User: The target is a bacterial protein containing a HicB-like antitoxin domain.

Target sequence: MEYTIKIFPDPEGDGDYIAEVEELYGCSAFCESQEIALQEIETAIQLWLETAKKHGKPIPLPKGSKIKDPKKRFNVIFPESLLKTVDEYRGKHGLKRSELLACAAERYMASAN

Starting minibinder sequence: QDYSNYSLKEKNEIIKEYEKEYENKISKETIKEYSKLSSEEIKYKIYSLQKEFKREIRKISKKKVKEKLKEIQIKFIEILLEIEDKLNQ

In silico complex, binder last:
């Protein structure tokens, strides 16, 4: 899994660079060069994950891992009246049919506990 | 400051003094002073402390900088996670 790393000049203008991990709040490294900051951010990620685990904090998934969740086409049979209602709702809210159905399935499974 | 003539024992004691100083700066009591700041502003203040700590330790011993930075980074992360919890109440 790969987290998103941002590298930018230190806002204080000291000539250092800051590397941050977008998905992990407070996970950072800083160095006199971008190359060293990239090396140190890997250590910071490991420290962050270990610390968060010790404190019982949820571990954010990398945004890249969501991109690696491939979509598959499949066919379903719906009652026509239900499909009409789905299409009216998604049209009102600017959603694709597949987006609405995926969200509804996730909610149902989360609440069916 | 030139530490080339210092003994290993002397260098270690100076490093311990800096480590204690930065631990006090990142304590929960000190971070309470940041209550008016956004989480982003608090994050950058803590980054500034990490940078200062790394810079000072490197002057004393390049070999020890990674080890000591790891120790203080765990404390920084713990504080940042607690701040995030308070902001999400």
């Amino acid at each position: 899994m790969e987290y998103t790393i941002k590298i930018f000049p230190d806002p204080e203008g000291d000539g250092d660079y800051i590397a941050e991990v977008e998905e992990l709040y407070g996970c950072s490294a800083f160095c006199e060069s971008q190359e060293i900051a990239l090396q140190e951010i890997e250590t910071a990620i490991q420290l962050w994950l270990e610390t968060a685990k010790k404190h019982g904090k949820p571990i954010p998934l990398p945004k890249g891992s969501k991109i690696k969740d491939p979509k598959k086409r499949f066919n379903v049979i719906f009652p026509e009246s239900l499909l009409k209602t789905v299409d009216e709702y998604r049209g009102k809210h600017g959603l694709k049919r597949s987006e609405l159905l995926a969200c509804a399935a996730e909610r149902y499974m989360a609440s069916a506990n | 400051q030139d530490y080339s003539n210092y003994s290993l024992k002397e260098k270690n004691e100076i490093i311990k003094e800096y480590e204690k100083e930065y631990e006090n700066k990142i304590s929960k009591e000190t971070i309470k002073e940041y209550s008016k700041l956004s989480s982003e502003e608090i994050k950058y203040k803590i980054y500034s402390l990490q940078k200062e700590f790394k810079r000072e330790i490197r002057k004393i011993s390049k070999k020890k900088v990674k080890e000591k930075l790891k120790e203080i980074q765990i404390k920084f992360i713990e504080i940042l996670l607690e701040i995030e919890d308070k902001l999400n109440q």

All structures and binding effects here are computed predictions, not measurements.

Are the binder substitutions K51H and I74Q together likely to strengthen binding?

Expert: No, they are predicted to weaken it. The binder's Lys51, on helix 3, forms salt bridges with the target's Asp10, Glu12 and Asp14 and rests against its Phe30. On helix 4, the binder's Ile74 meets target Leu47. A shorter, mostly neutral histidine probably suits the acidic loop less well, as would a polar glutamine the leucine. The variant has no reliable placement, however, and the two effects cannot be separated. The starting design remains the reference, the best so far on which each round builds.

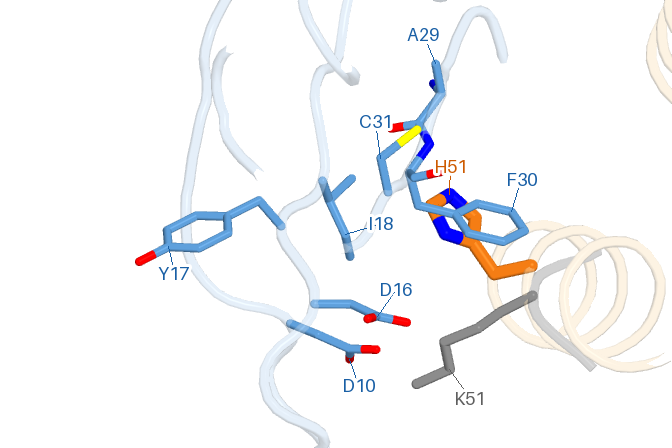
K51H overlaid on the reference pose, with the old side chain gray, the new one orange and target residues blue, including Asp10, Asp16 and Phe30. In every panel, a dashed line is a polar contact in that particular model; the discussion ignores those that don't recur across predictions.

User: After Q73E, E78D, E84A and D85N, how well does it bind?

Expert: Less well than before, by prediction. In the reference, the binder's Gln73 touches target Leu47, its Glu78 target Thr51 and His55, and its Glu84 target Tyr25, while its Asp85 pairs with target Lys57. Shortened side chains and a lost charge pair could loosen helix 4, but the new contacts are uncertain. None is kept.

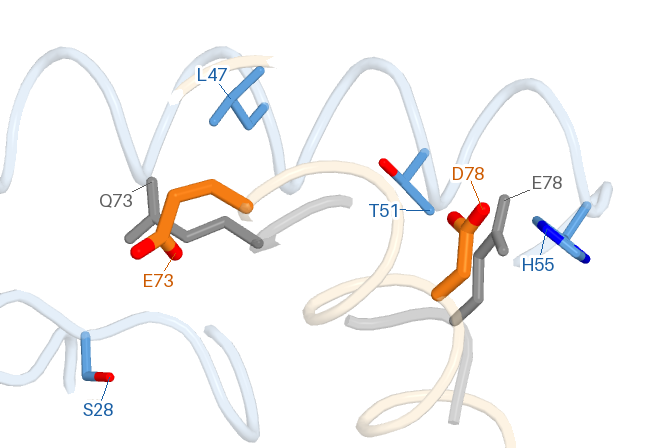
E78D and Q73E on the reference pose, near target Leu47, Thr51 and His55.

User: Tag the K51L, D85S variant as better, worse or a tie.

Expert: Worse in predicted binding, so it is dropped. It removes the binder charges that pair with the target's acidic loop and Lys57. No dependable pose emerges, and losing either set of salt bridges could be responsible.

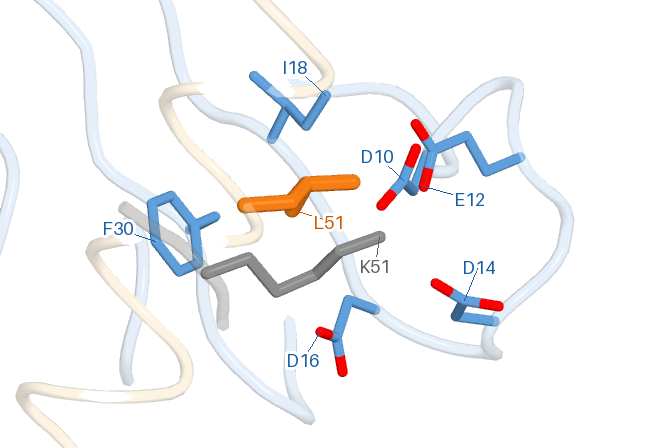
K51L on the reference pose, beside target Asp10, Glu12, Asp14 and Phe30.

User: Determine whether binding rises after K43R and K54Q.

Expert: No, predicted binding stays about flat. Binder position 43 trades a salt bridge with target Glu20 for contact with target Tyr25. The binder's Gln54 still touches target Phe30 but lacks lysine's hydrogen bond to that residue's backbone. Elsewhere, binder Lys51 loses target Glu12, while binder Gln50 gains a hydrogen bond to target Ser28. Gains and losses may cancel, and the reference stands.

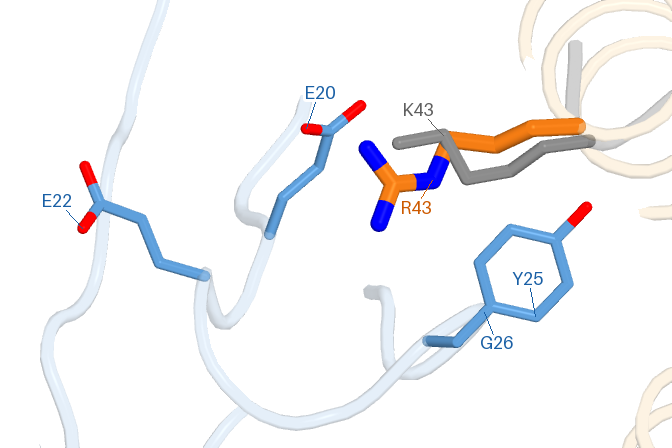
K43R near target Glu20 and Tyr25, with the old binder overlaid on the new pose.

User: Is L80F likely to strengthen binding?

Expert: Yes, the predicted gain is large. The binder's Phe80, on helix 4, lies against the target's loop residues Tyr25 and Gly26, just as leucine does. A broad, flat ring plausibly covers the tyrosine and the exposed glycine backbone more fully. The binder's Ile83 also comes against target Tyr25, and its Asp85 settles against target Lys57. The gain comes despite losses on helix 3, including the binder's Lys54 hydrogen bond to target Phe30 and its Arg58 salt bridge to target Glu32. This variant becomes the reference.

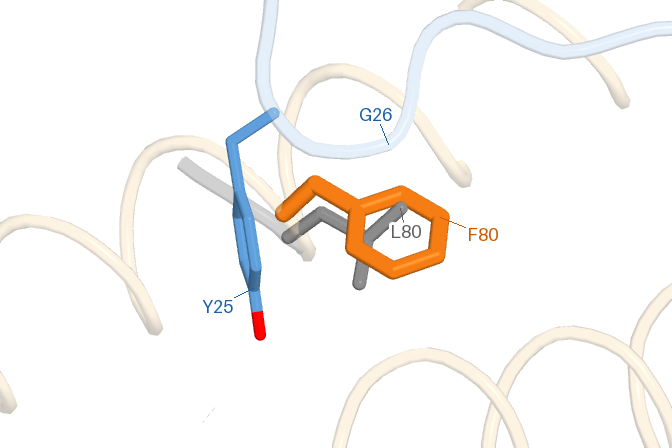
L80F beside target Tyr25 and Gly26.

User: How well does it bind after Y44F, K70R, E84I and D85N?

Expert: Far less well, in the prediction. The binder's Phe44 touches target Phe8 and Pro11 but lacks the hydroxyl that bonds to target Glu20. Its neutral Asn85 only grazes target Lys57, without the salt bridge. Binder Arg70 keeps target Leu47 and adds Thr43, and binder Ile84 stays on target Tyr25. The lost polar interactions are plausible causes, though neither is isolated. The reference is unchanged.

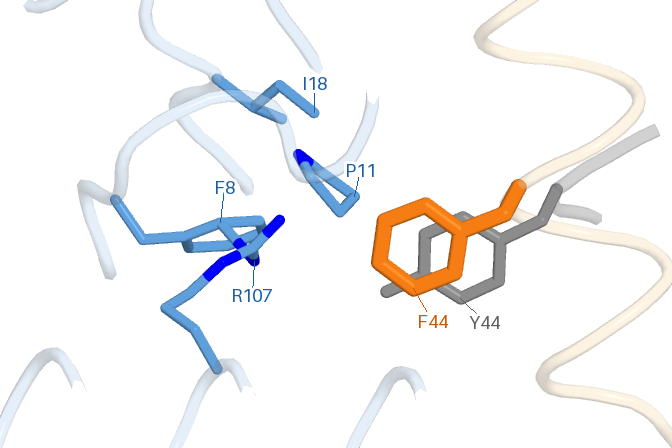
Y44F near target Phe8, Pro11 and Ile18, with the old binder overlaid on the new pose.

User: Is F53Q better, worse or a tie?

Expert: Much worse, as modelled, and it is discarded. The binder's Phe53, on helix 3, has no persistent target contact, yet the variant cannot be placed with confidence. The contacts do not explain this; the ring may support the binder's own fold.

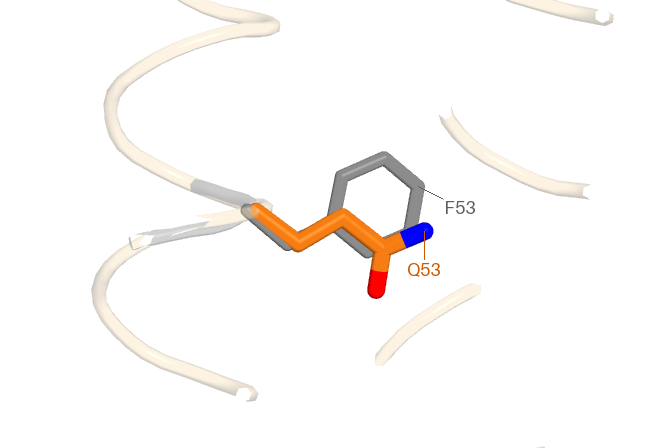
F53Q on the reference pose, with no target residue close enough to draw.

User: Does binding rise after E52K?

Expert: No, it is predicted to stay level. Neither side chain at binder position 52 steadily engages the target, which may be why the charge reversal is tolerated. The reference keeps Glu52.

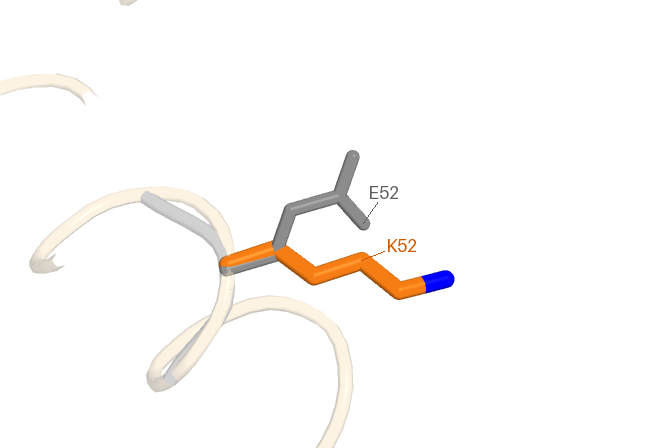
E52K with the old binder overlaid on the new pose and no target residue nearby.

User: Is Y18V likely to strengthen binding?

Expert: No, it is predicted to be roughly neutral. This position is on the binder's helix 1, where neither tyrosine nor valine makes lasting contact with the target. It is not carried forward.

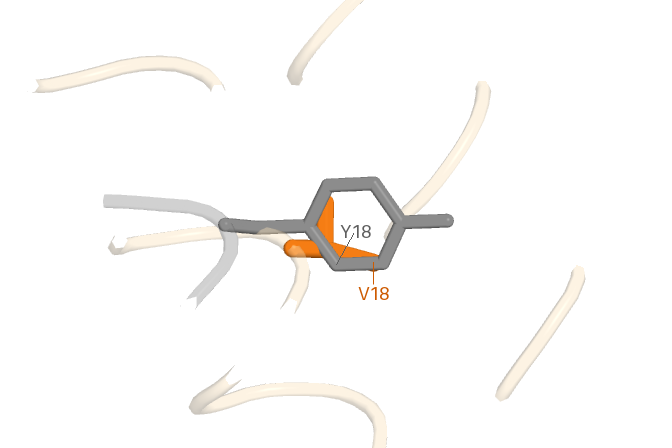
Y18V, with no target residue within drawing range.

User: After I42A, L49I, K66S and I83V, how well does it bind?

Expert: Better than before, by prediction, and all four enter the reference. Binder position 42 only brushes target Tyr25 before and after, and binder Val83 touches that ring less than isoleucine does. Positions 49 and 66 have no steady partner either way.

The gains appear elsewhere. The binder's Lys43 adds a backbone hydrogen bond with target Tyr25, its Tyr44 reaches target Pro11, and its Arg58 pairs with target Glu40. The binder's own Glu40 no longer sits near the like-charged target Glu20, although its Tyr44 loses the hydrogen bond to that residue. The helices may seat more comfortably, but no single substitution can take the credit.

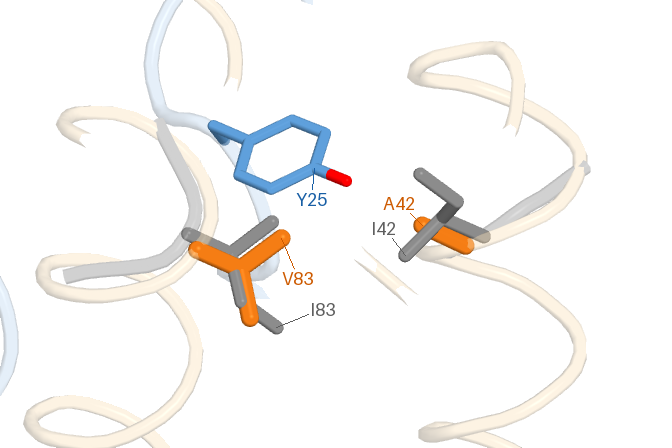
I83V and I42A beside target Tyr25.

User: On this reference, tag F53Q as better, worse or a tie.

Expert: Worse again in the prediction, so Phe53 stays. Neither residue holds a target contact, while the binder's Lys51 switches a salt bridge from target Glu12 to Asp16. A loss in both backgrounds fits an indirect, structural role for the phenylalanine.

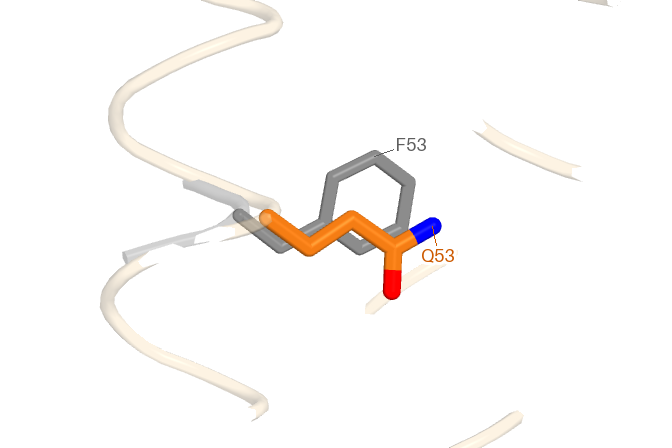
F53Q, with no target residue near enough to show.

User: Determine whether binding rises after L87K.

Expert: No, computed binding stays about the same, and the reference holds. The binder's Leu87 only skims target Tyr25, and lysine finds no steady partner. The binder's Tyr47 also loses contact with target Gly26, and its Ser48 and Lys51 both let go of target Glu12, suggesting that those particular contacts are dispensable.

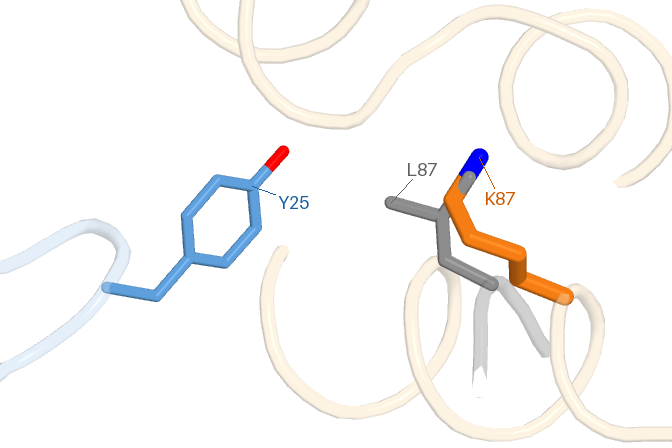
L87K near target Tyr25.

User: Are A42N, Y47R, F80L and L87F likely to strengthen binding?

Expert: No, they are predicted to weaken it greatly. In the reference, the binder's Tyr47 nestles among target Ile18, Gly26, Ser28 and Phe30 and hydrogen-bonds to target Glu20. A flexible, charged arginine may fill that site poorly, and F80L undoes an earlier large gain. Binder positions 42 and 87 start with only marginal contact to target Tyr25. With no trustworthy pose, the blame cannot be apportioned, and all four are dropped.

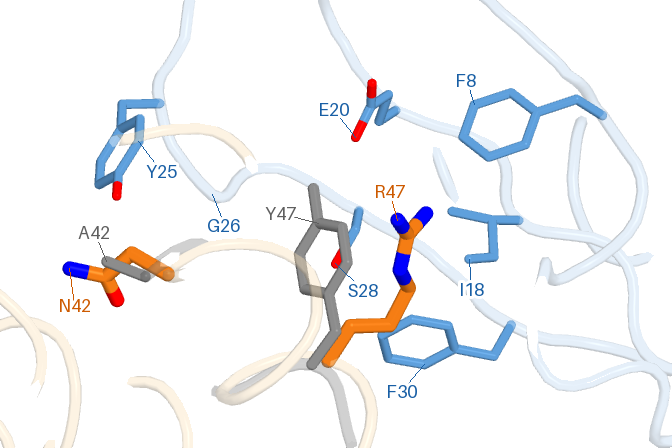
Y47R and A42N on the reference pose, near target Ile18, Glu20, Tyr25 and Phe30.

User: How well does it bind after K43H, Q50Y, R55H and E78R?

Expert: Far less well, as predicted, so the reference stays. The binder's Lys43 pairs with target Glu20 and its Arg55 with target Asp14 and Asp16, salt bridges that histidines would probably not sustain. Tyrosine adds bulk where binder Gln50 meets target Phe30, and E78R reverses the charge beside target His55. Any of these could contribute, and the variant's placement is unresolved.

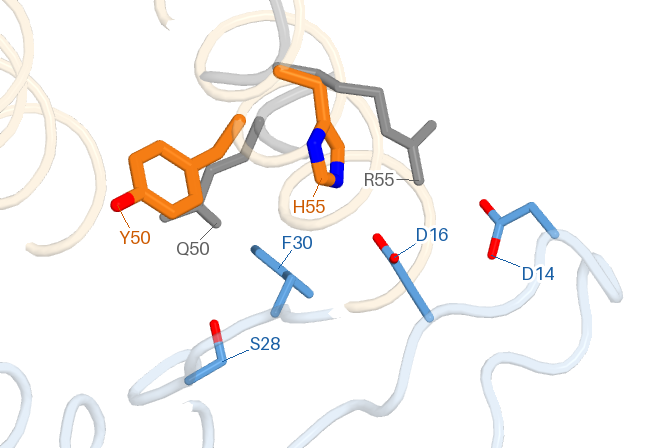
R55H and Q50Y on the reference pose, near target Asp14, Asp16, Ser28 and Phe30.

User: Better, worse or a tie for A42K, S48V, F80A and D85N?

Expert: Much worse in predicted binding, and none is retained. The binder's Ala80 still touches target Tyr25 but no longer covers Gly26. Its Val48 cannot hydrogen-bond to target Glu12 as serine does, and its Asn85 gives up the salt bridge to target Lys57. Position 42 remains marginal. Binder Ser39, Tyr44 and Tyr47 also lose interactions with target Tyr25, Phe8 and Glu20, respectively. Removing the ring at position 80 is a likely contributor, given the result for L80F alone.

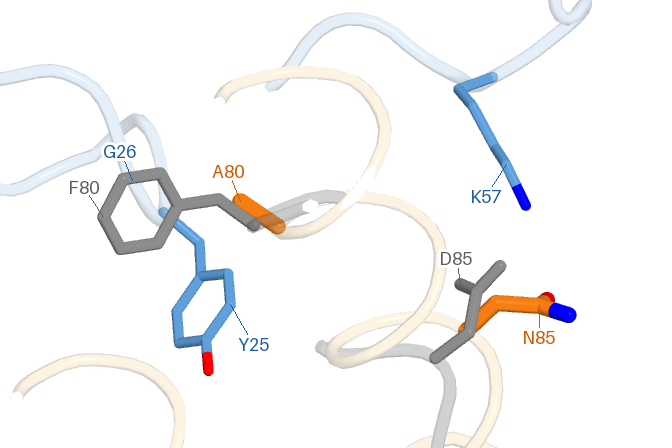
F80A and D85N beside target Tyr25, Gly26 and Lys57.

User: Does binding rise after S61L and L87I?

Expert: Yes, predicted binding rises, and both join the reference. Binder position 61 has no steady target contact before or after, and Ile87 touches target Tyr25 as lightly as leucine does. The binder's Arg58 gains a hydrogen bond to the backbone of target Phe30. Leucine favors helices more than serine and might steady helix 3, but the direct contacts do not explain the gain or show which substitution matters.

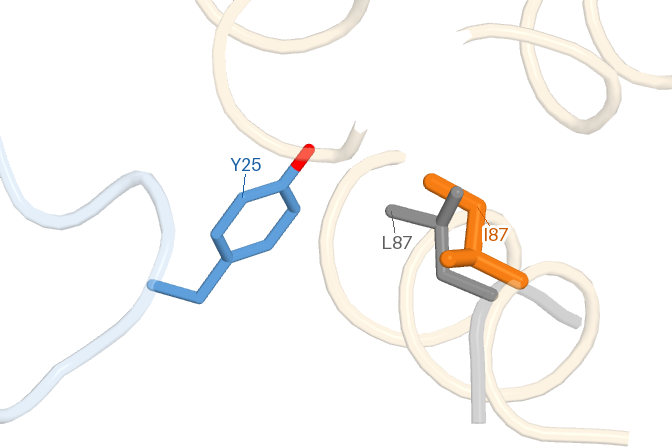
L87I near target Tyr25.

User: Which design is best overall?

Expert: The current reference, carrying I42A, L49I, S61L, K66S, L80F, I83V and L87I. It is predicted to bind far better than the start, with a confidently modelled interface.

Final sequence: QDYSNYSLKEKNEIIKEYEKEYENKISKETIKEYSKLSSEEAKYKIYSIQKEFKREIRKILKKKVSEKLKEIQIKFIEIFLEVEDKINQ

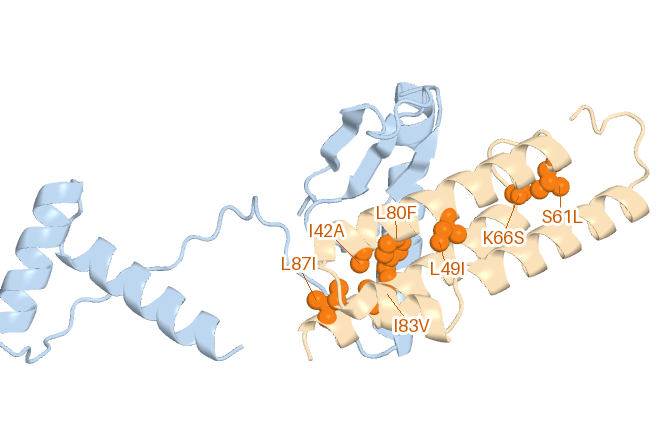
The final complex, with the target pale blue, the binder pale orange and side chains that differ from the start as orange spheres.

User: What does this target want from a binder?

Expert: The predictions favor a basic and aromatic face on helix 3. The binder's Lys51 and Arg55 meet the target's acidic loop from Asp10 to Asp16, while its Lys43 and Arg58 pair with target Glu20 and Glu40. Its Tyr44 covers target Phe8 and Pro11, and its Tyr47 lies across the target's strands around Ile18 and Phe30.

On helix 4, the clearest preference is for phenylalanine at position 80, over target Tyr25 and Gly26. The binder's nonpolar Ile74, Ile77 and Leu81 line the target helix around Leu47 and Trp48, and its acidic Asp85 pairs with target Lys57.

The predictions disfavor shrinking the binder's Phe80 or replacing its Phe53 with glutamine, even though the latter has no steady target contact. They also argue for keeping binder Tyr47 and the charges at positions 51, 55 and 85, though that evidence comes only from combined substitutions.